The target is a response regulator transcription factor from an unclassified Anaeromyxobacter.

Target sequence: MSLNVLLVEPDTALADEIRRAFGPAGLEVTSLPAGEQAVERCRQAQPDLILLAAELPDMSGFSVCNRLKRASQAVPLLLYTGDATDAAIEAHRATRTRADDYLRKPFEMAELLGRAAALLHGDGAPAARPAGTVPPAPPRPDGRRPSSATEGEAPPVLPRA

Starting minibinder: SEEEREEEERRRLVRLIRRAFREFIENGKGSRRFRRLMRQWIREVLEEDPELLREFRREEEEQ

A model of the two together, with the target as the first chain:
Amino acid sequence: MSLNVLLVEPDTALADEIRRAFGPAGLEVTSLPAGEQAVERCRQAQPDLILLAAELPDMSGFSVCNRLKRASQAVPLLLYTGDATDAAIEAHRATRTRADDYLRKPFEMAELLGRAAALLHGDGAPAARPAGTVPPAPPRPDGRRPSSATEGEAPPVLPRA
Amino acid sequence: SEEEREEEERRRLVRLIRRAFREFIENGKGSRRFRRLMRQWIREVLEEDPELLREFRREEEEQ
């Protein structure tokens, strides 16, 4: 009935935010703060989706992804990161134990949820489309500005036939 | 040929790994803990694929 999401995220505030965003969509989130705990949990019970931070206290999320994908290719996994560079993401994407999707911080919960839903439906990461039909938001009064100019430029992932 | 295409993909992966290594280890991007863990991940990738490691060493010497 409900789908189970394993979230590997040491920041409890972000984990709580994700849980609140996913709950109304029928996605039950279990969060763990470290990579070794995630590996052990998946050995015991396979979730329907894994959300995985690259910045973990005990392992790189890239290494966790490798171990999880070696154990099972069946569970879709979205890896997100604030500190990994484009070269590191592309290198990991080129390996046999790659994630099913990658997302850079900062991200909005709607974007994370949309990508998670796509993976659960079996469509994989949506192809990037040019942004341009949404009017710009008005300026915010608090001085924080969204920098979204690079959002949505995921590379094509289809192999040539 | 497929063999030439696979070799090109391996060389591309080696260049990406070398660029990531430079960014984290030589240029100090990220926290000290994250850099150490990324070094471990890079080592894992190279050690688990002997042809990739061989290509990594060959490309390094040709620079």

Every structure and binding change described here comes from computer prediction, not from experiment.

Relative to the starting design, K29I+L37G is predicted to bind better. The binder's K29, in the loop between its two helices, rests against target T85, which isoleucine only grazes. L37, in the second helix, lies across target D58, M59 and S60, and glycine keeps just a faint touch on S60. Both positions lose contact, so the contacts don't explain the gain. This variant becomes the parent, the design on which further substitutions are made.

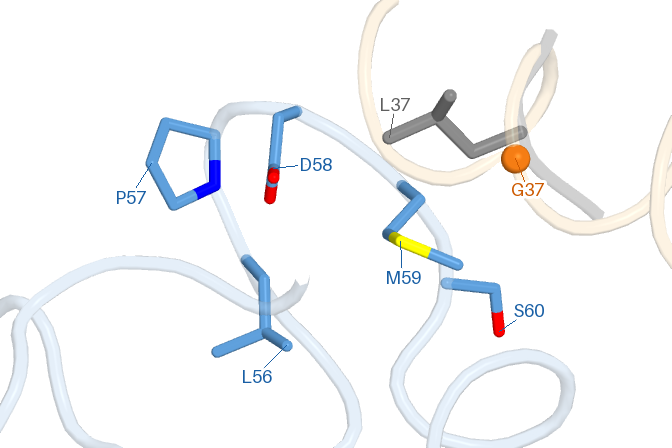
L37G beside target residues L56 to S60, with the old side chain in gray, the new one in orange and the target's residues in blue. Each close-up shows one of several predicted models, with close polar atoms joined by dashes; some don't hold up in repeat predictions, and the text doesn't count them.

With R15G+R33T, predicted binding is about the same as the parent's. Binder position 15, in the first helix, has no lasting contact with the target as either arginine or glycine. In the second helix, threonine leans on target P57 just as R33 does, which suggests that this contact needs neither a long side chain nor a positive charge. The parent stays.

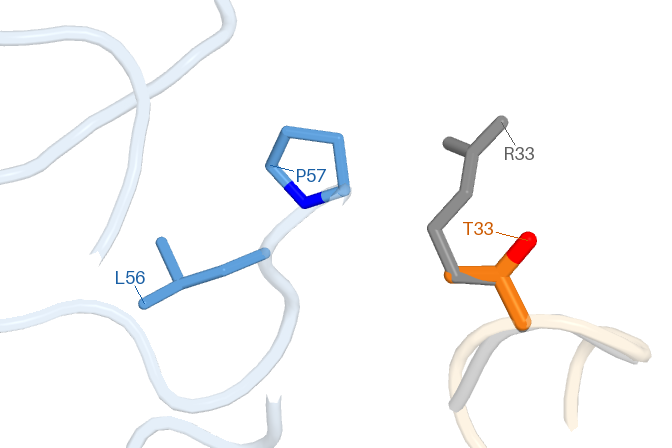
R33T near target L56 and P57, with the old binder laid onto the new pose.

Consider A20K+S31F: the computed affinity falls sharply. The variant has no reliable placement on the target, so its contacts can't be read. In the parent, the binder's A20 sits against target A88, while S31 in the loop just brushes target D83. A long, charged lysine may fit poorly against a small nonpolar alanine, though the bulky new phenylalanine could also be responsible.

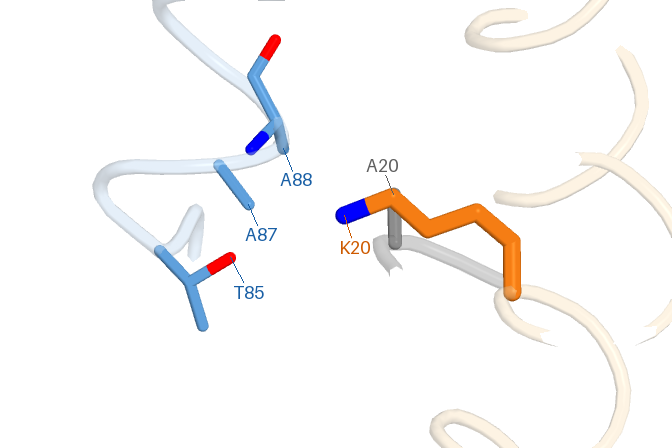
A20K near target T85, A87 and A88, with the variant laid onto the parent's pose.

L16R+R19L is expected to make the binder hold the target much less tightly. In the first helix, arginine still lies against target E90 and A91 as L16 does, but leucine at 19 keeps little of R19's contact with target A87. The salt bridge from binder R12 to target E90 also disappears. One possible cause is that the new arginine brings charge to a spot better suited to leucine and displaces its neighbor.

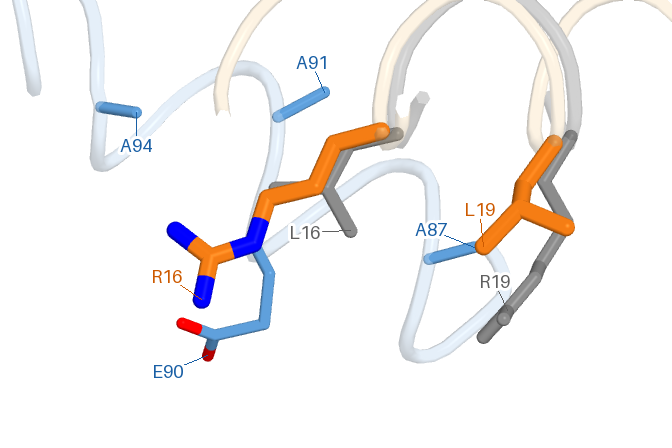
L16R+R19L facing target A87, E90, A91 and A94.

Relative to the parent, S31D+D49Y probably binds about the same. Aspartate at 31 gives up the serine's slight touch on target D83. Binder D49, in a loop and without a steady partner, becomes a tyrosine that lies against target R96 and hydrogen bonds to its backbone. Binder L16 also gains contact with target A87, and binder I17 with target A91. These additions bring no clear benefit, and neither substitution is kept.

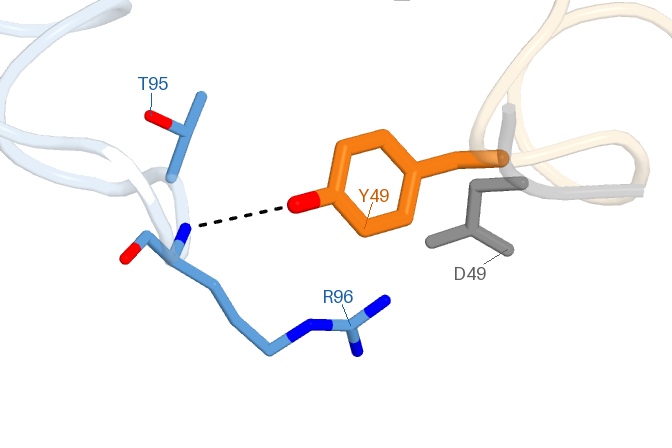
D49Y beside target T95 and R96.

For L16N+E23M, the prediction is much weaker binding. The variant finds no dependable position on the target. In the parent, binder L16 covers target E90 and A91, and binder E23 both touches and hydrogen bonds to target T85. Asparagine offers less nonpolar surface than leucine, and methionine is a poor hydrogen bond partner, so either could contribute.

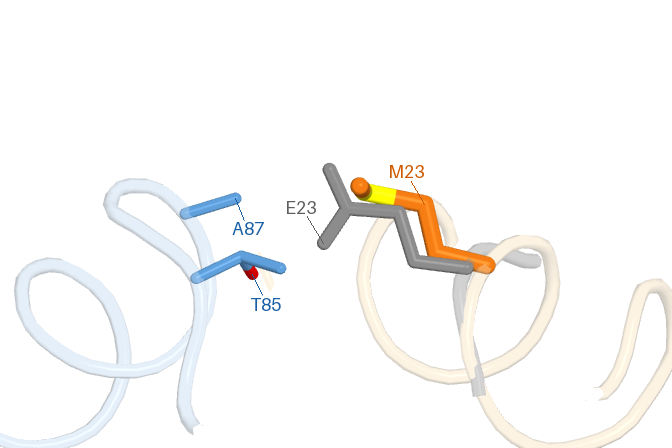
E23M near target T85 and A87, with the variant laid onto the parent's pose.

Take E23S+F34N, whose modelled affinity is far below the parent's. How it would sit on the target is uncertain. Serine shortens the side chain that reaches target T85. Meanwhile F34, in the binder's second helix, normally nestles among target A54, E55, D83 and A84. A small polar asparagine is unlikely to fill the space of that ring, although its effect can't be separated from the serine's.

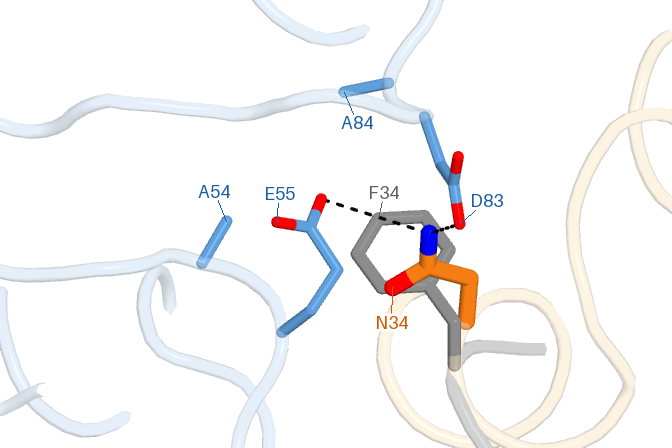
F34N among target A54, E55, D83 and A84.

Put simply, L16F+I17V is predicted to loosen the binder's grip a great deal. No trustworthy arrangement of the complex emerges. Both substitutions keep the first helix nonpolar, but they change its shape where L16 meets target E90 and A91 and where I17 grazes A91. Being hydrophobic is apparently not enough here, and a rigid ring may fit worse than leucine.

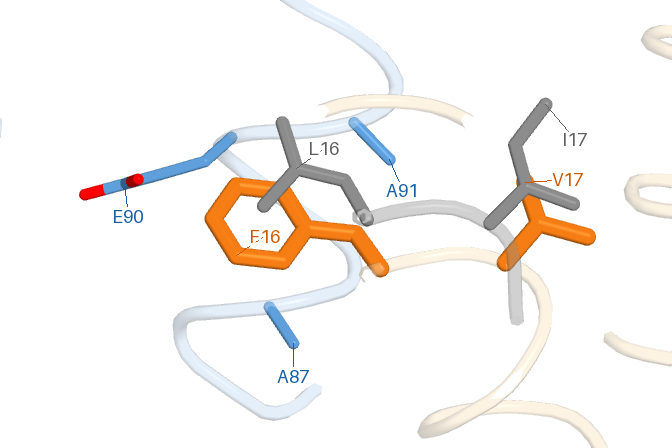
L16F+I17V facing target A87, E90 and A91.

Compared with the parent, F24L+E44K probably binds far worse. Its docking is too uncertain to interpret. In the parent, F24 on the first helix spreads over target A84, T85 and A88, and E44 on the second hydrogen bonds to target S63. Leucine offers less surface than the ring, while lysine puts a positive charge near target R67. Both are plausible liabilities.

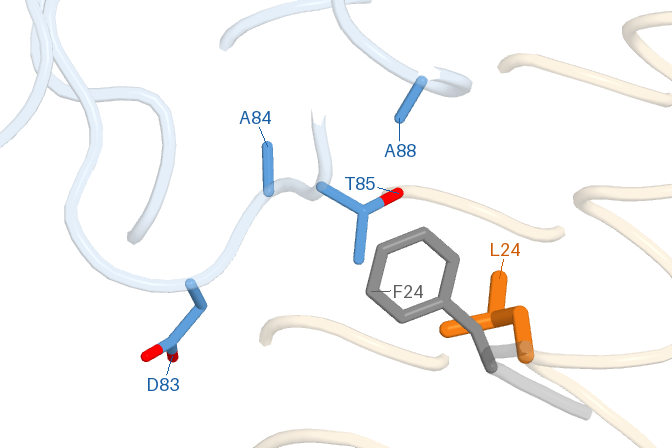
F24L near target D83, A84, T85 and A88, with the variant laid onto the parent's pose.

With E23M+E48Q, computed binding is greatly weakened. Here too the binder has no well-defined place on the target. Methionine gives up E23's hydrogen bonding group at target T85, and neutral glutamine cannot reproduce the salt bridge from binder E48 to target R70. E23M has now appeared in two poor variants, but each time with another substitution that could explain the loss.

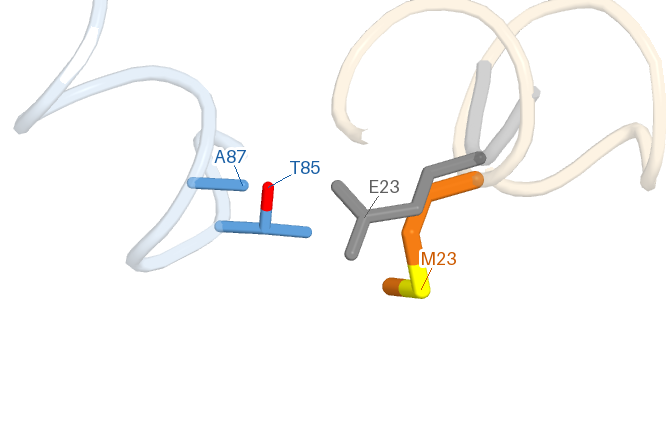
E23M near target T85 and A87, with this variant laid onto the parent's pose.

Consider R12E+L16R, for which predicted affinity drops steeply. Reversing the charge at binder position 12 removes its salt bridge to target E90 and leaves it without a steady contact. The new R16 takes over that salt bridge and still lies against E90 and target A91. Pairing E90 with a positive charge evidently doesn't suffice, perhaps because position 16 serves better as a nonpolar contact.

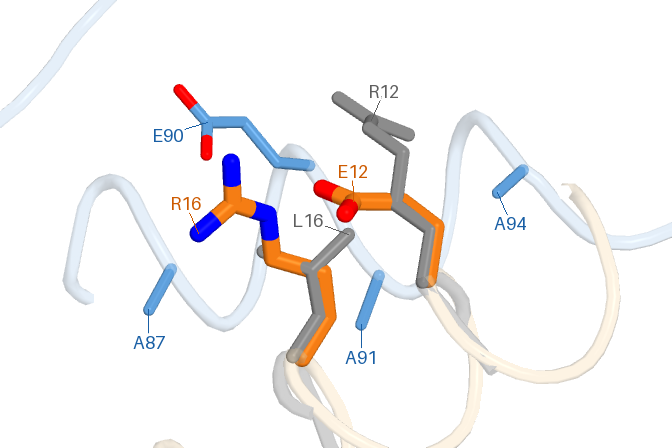
R12E+L16R facing target A87, E90, A91 and A94.

R19E+A20V makes the binder stick more tightly in the prediction. Glutamate at 19 rests on target A87 as arginine does, despite the opposite charge. Valine at 20 touches both target A87 and A88, whereas the parent's alanine reaches only A88. A slightly larger nonpolar side chain may fill the space over these alanines better, though the glutamate could share the credit. This variant is the new parent, carrying K29I and L37G with it.

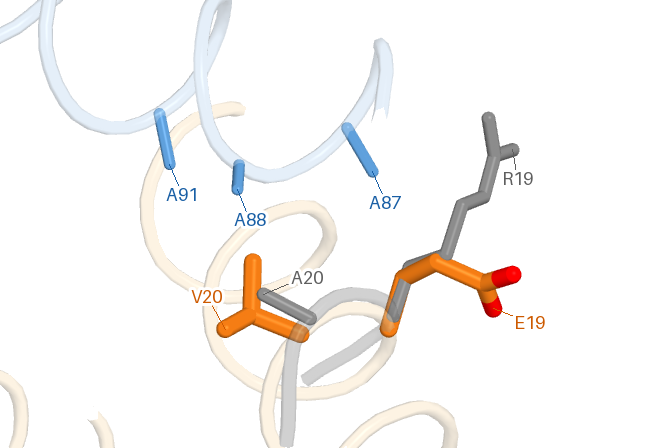
R19E+A20V facing target A87, A88 and A91.

Relative to this parent, F24L+G37E is expected to bind far worse. Leucine holds none of F24's contacts with target A84, T85 and A88, while glutamate at 37 settles against target S60. Elsewhere, binder R12 loses its salt bridge to target E90, and binder F34 leaves target A54 and E55. New contacts from binder L13 to target A94 and binder W41 to target T95 don't compensate. The ring at 24 may help seat the whole interface.

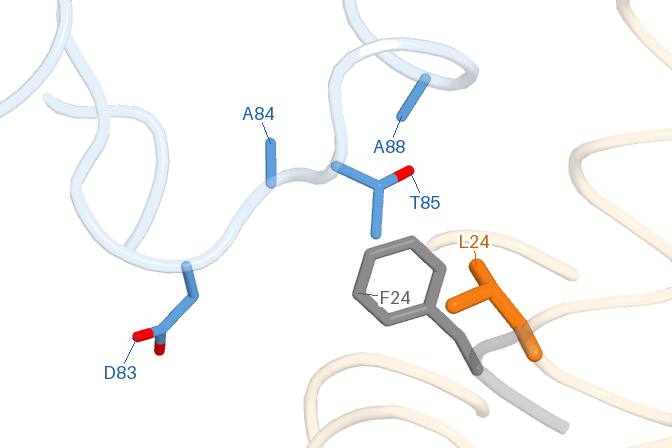
F24L beside target D83, A84, T85 and A88.

For R12H+F24Y, modelled binding is essentially unchanged. Histidine loses R12's salt bridge to target E90. Tyrosine keeps a ring against target T85 and hydrogen bonds to the backbone of target D83 and T85, in place of F24's contacts with A84 and A88. The binder shifts, bringing its V45 onto target T95 and its E48 into a hydrogen bond with target N66. Gains may be offsetting losses, and the parent stays.

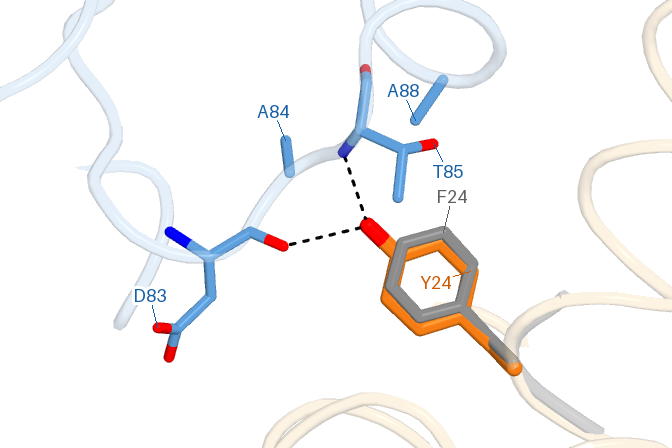
F24Y near target D83, A84, T85 and A88, with the old binder laid onto the new pose.

Take L13M+L16F: the computed affinity is much lower. The variant cannot be placed on the target with any certainty. In the parent, these two leucines lie one helical turn apart and both touch target A91. This is the second large loss involving L16F, which fits the idea that a ring is awkward there, though the methionine's part is unknown.

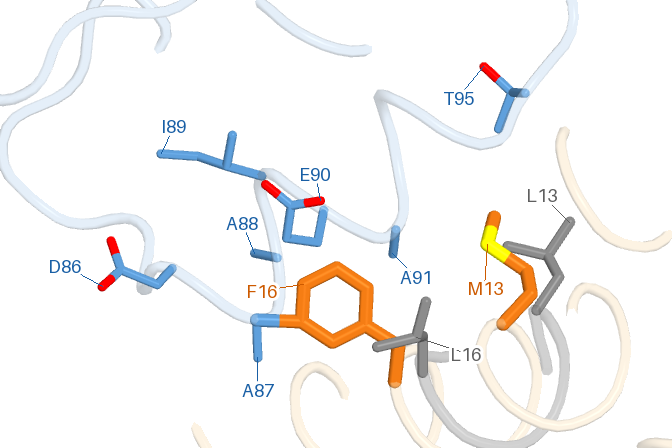
L13M+L16F facing target residues D86 to A91 and T95.

F24Y+E44Y is predicted to leave the binder much more loosely attached. Y24 again touches target T85 and hydrogen bonds to the backbone of D83 and T85, and again the binder shifts. Y44 lies against target N66, giving up E44's hydrogen bond to target S63 and its salt bridge to target R67. Since F24Y is tolerated alongside R12H, suspicion falls on the bulky, uncharged residue at 44.

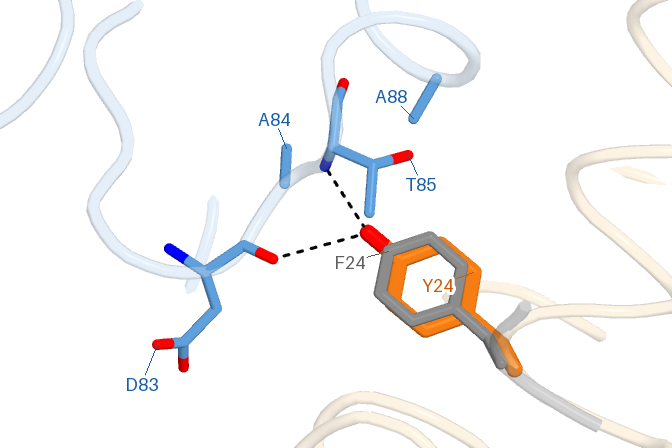
F24Y beside target D83, A84, T85 and A88.

Against the parent, E44D+V45E probably binds about equally well. The shorter aspartate loses E44's bonds to target S63 and R67 and only skims S63. Next door, binder V45, which hardly reaches target N66, becomes a glutamate that hydrogen bonds to N66 and touches target T95. The new contacts may replace the old, and this stretch of helix remains acidic near R67. Neither substitution is carried forward.

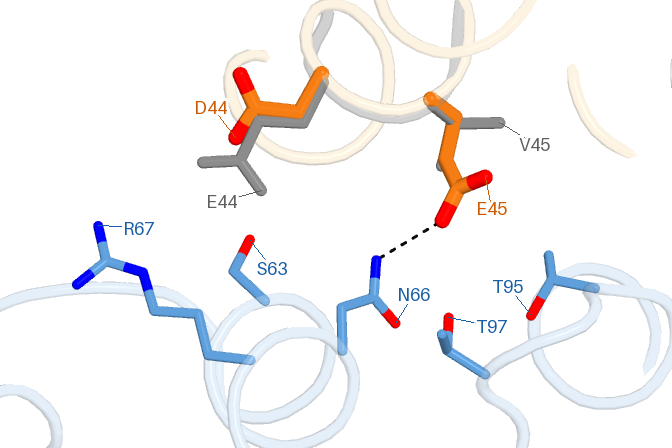
E44D+V45E among target S63, N66, R67, T95 and T97.

With F24V+F34I, predicted binding is far weaker. Valine at 24 makes no steady contact, whereas isoleucine at 34 keeps all of F34's partners, target A54, E55, D83 and A84. Binder S31 gains a hydrogen bond to target D83, and binder R33 and M38 reach target E55 and A88 respectively, without rescuing the variant. The lost ring at 24 is the likelier cause, although isoleucine may also fit its site less snugly.

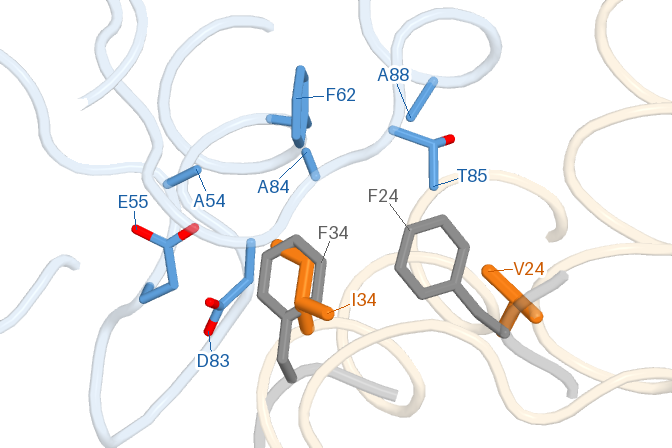
F24V+F34I near target A54, E55, F62, D83, A84, T85 and A88.

In short, L13H+E23D is expected to hold the target about as tightly as the parent. Histidine keeps L13's contact with target A91, hydrogen bonds to its backbone and extends to target A94 and T95. Binder V45 also meets T95. The shorter aspartate at 23 loses the hydrogen bond to target T85 and scarcely reaches it. That bond thus seems dispensable, at least when other contacts are added. The parent stays.

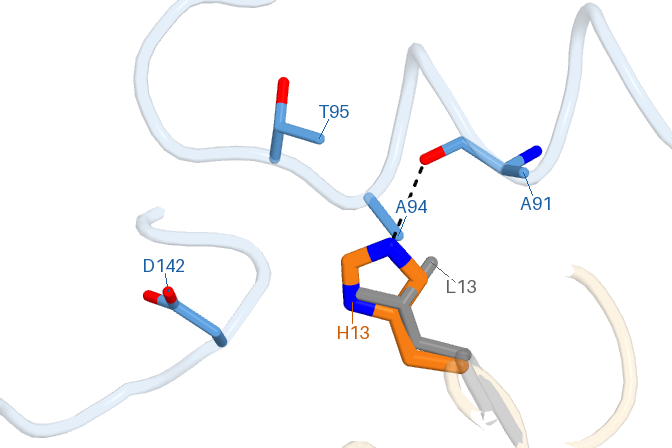
L13H near target A91, A94, T95 and D142, with the old binder laid onto the new pose.

The best design overall is K29I+L37G+R19E+A20V, which is predicted to bind better than the starting design and has a confidently modelled interface.

Final sequence: SEEEREEEERRRLVRLIREVFREFIENGIGSRRFRRGMRQWIREVLEEDPELLREFRREEEEQ

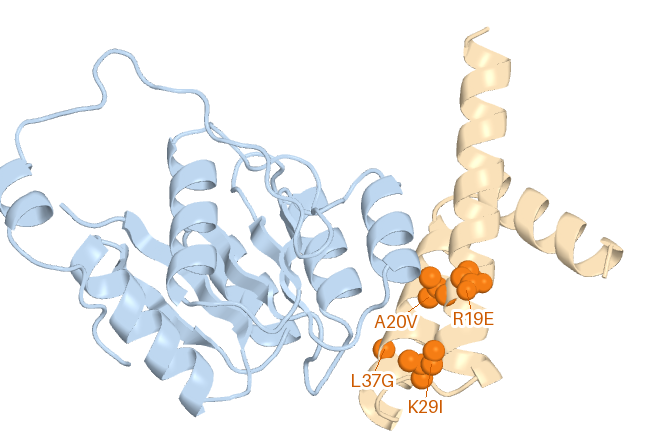
The final complex, with the target in pale blue, the binder in pale orange and the side chains that differ from the start as orange spheres.

The predictions favor a binder whose first helix lays well-fitted nonpolar side chains over the target's alanines: L13 and L16 at A91, V20 at A87 and A88, and F24 at A84, T85 and A88. Keep leucine at 16, since every variant with arginine, asparagine or phenylalanine there is predicted to bind far worse. At 20, favor a compact residue such as valine over lysine. At 24, keep an aromatic ring and avoid leucine or valine, while tyrosine is tolerated in only one of its two pairings.

On the second helix, the favored design sets F34 among target A54, E55, D83 and A84, with M38 and W41 against target F62 and W41 also meeting A91 and H92. M38 and W41 are never substituted, so their importance is inferred from structure alone. Glycine at 37 belongs to an improved variant, so a large side chain seems unnecessary there.

Around this core, the predictions favor acidic residues at binder positions 23, 44 and 48, facing target T85, S63 and R67, and R70 respectively. Variants with methionine or serine at 23, lysine or tyrosine at 44, or glutamine at 48 all fare badly. Individual polar bonds look more negotiable, including the one from binder R12 to target E90, when other contacts replace them. Because every variant changes two positions, these preferences are patterns across pairs rather than isolated effects.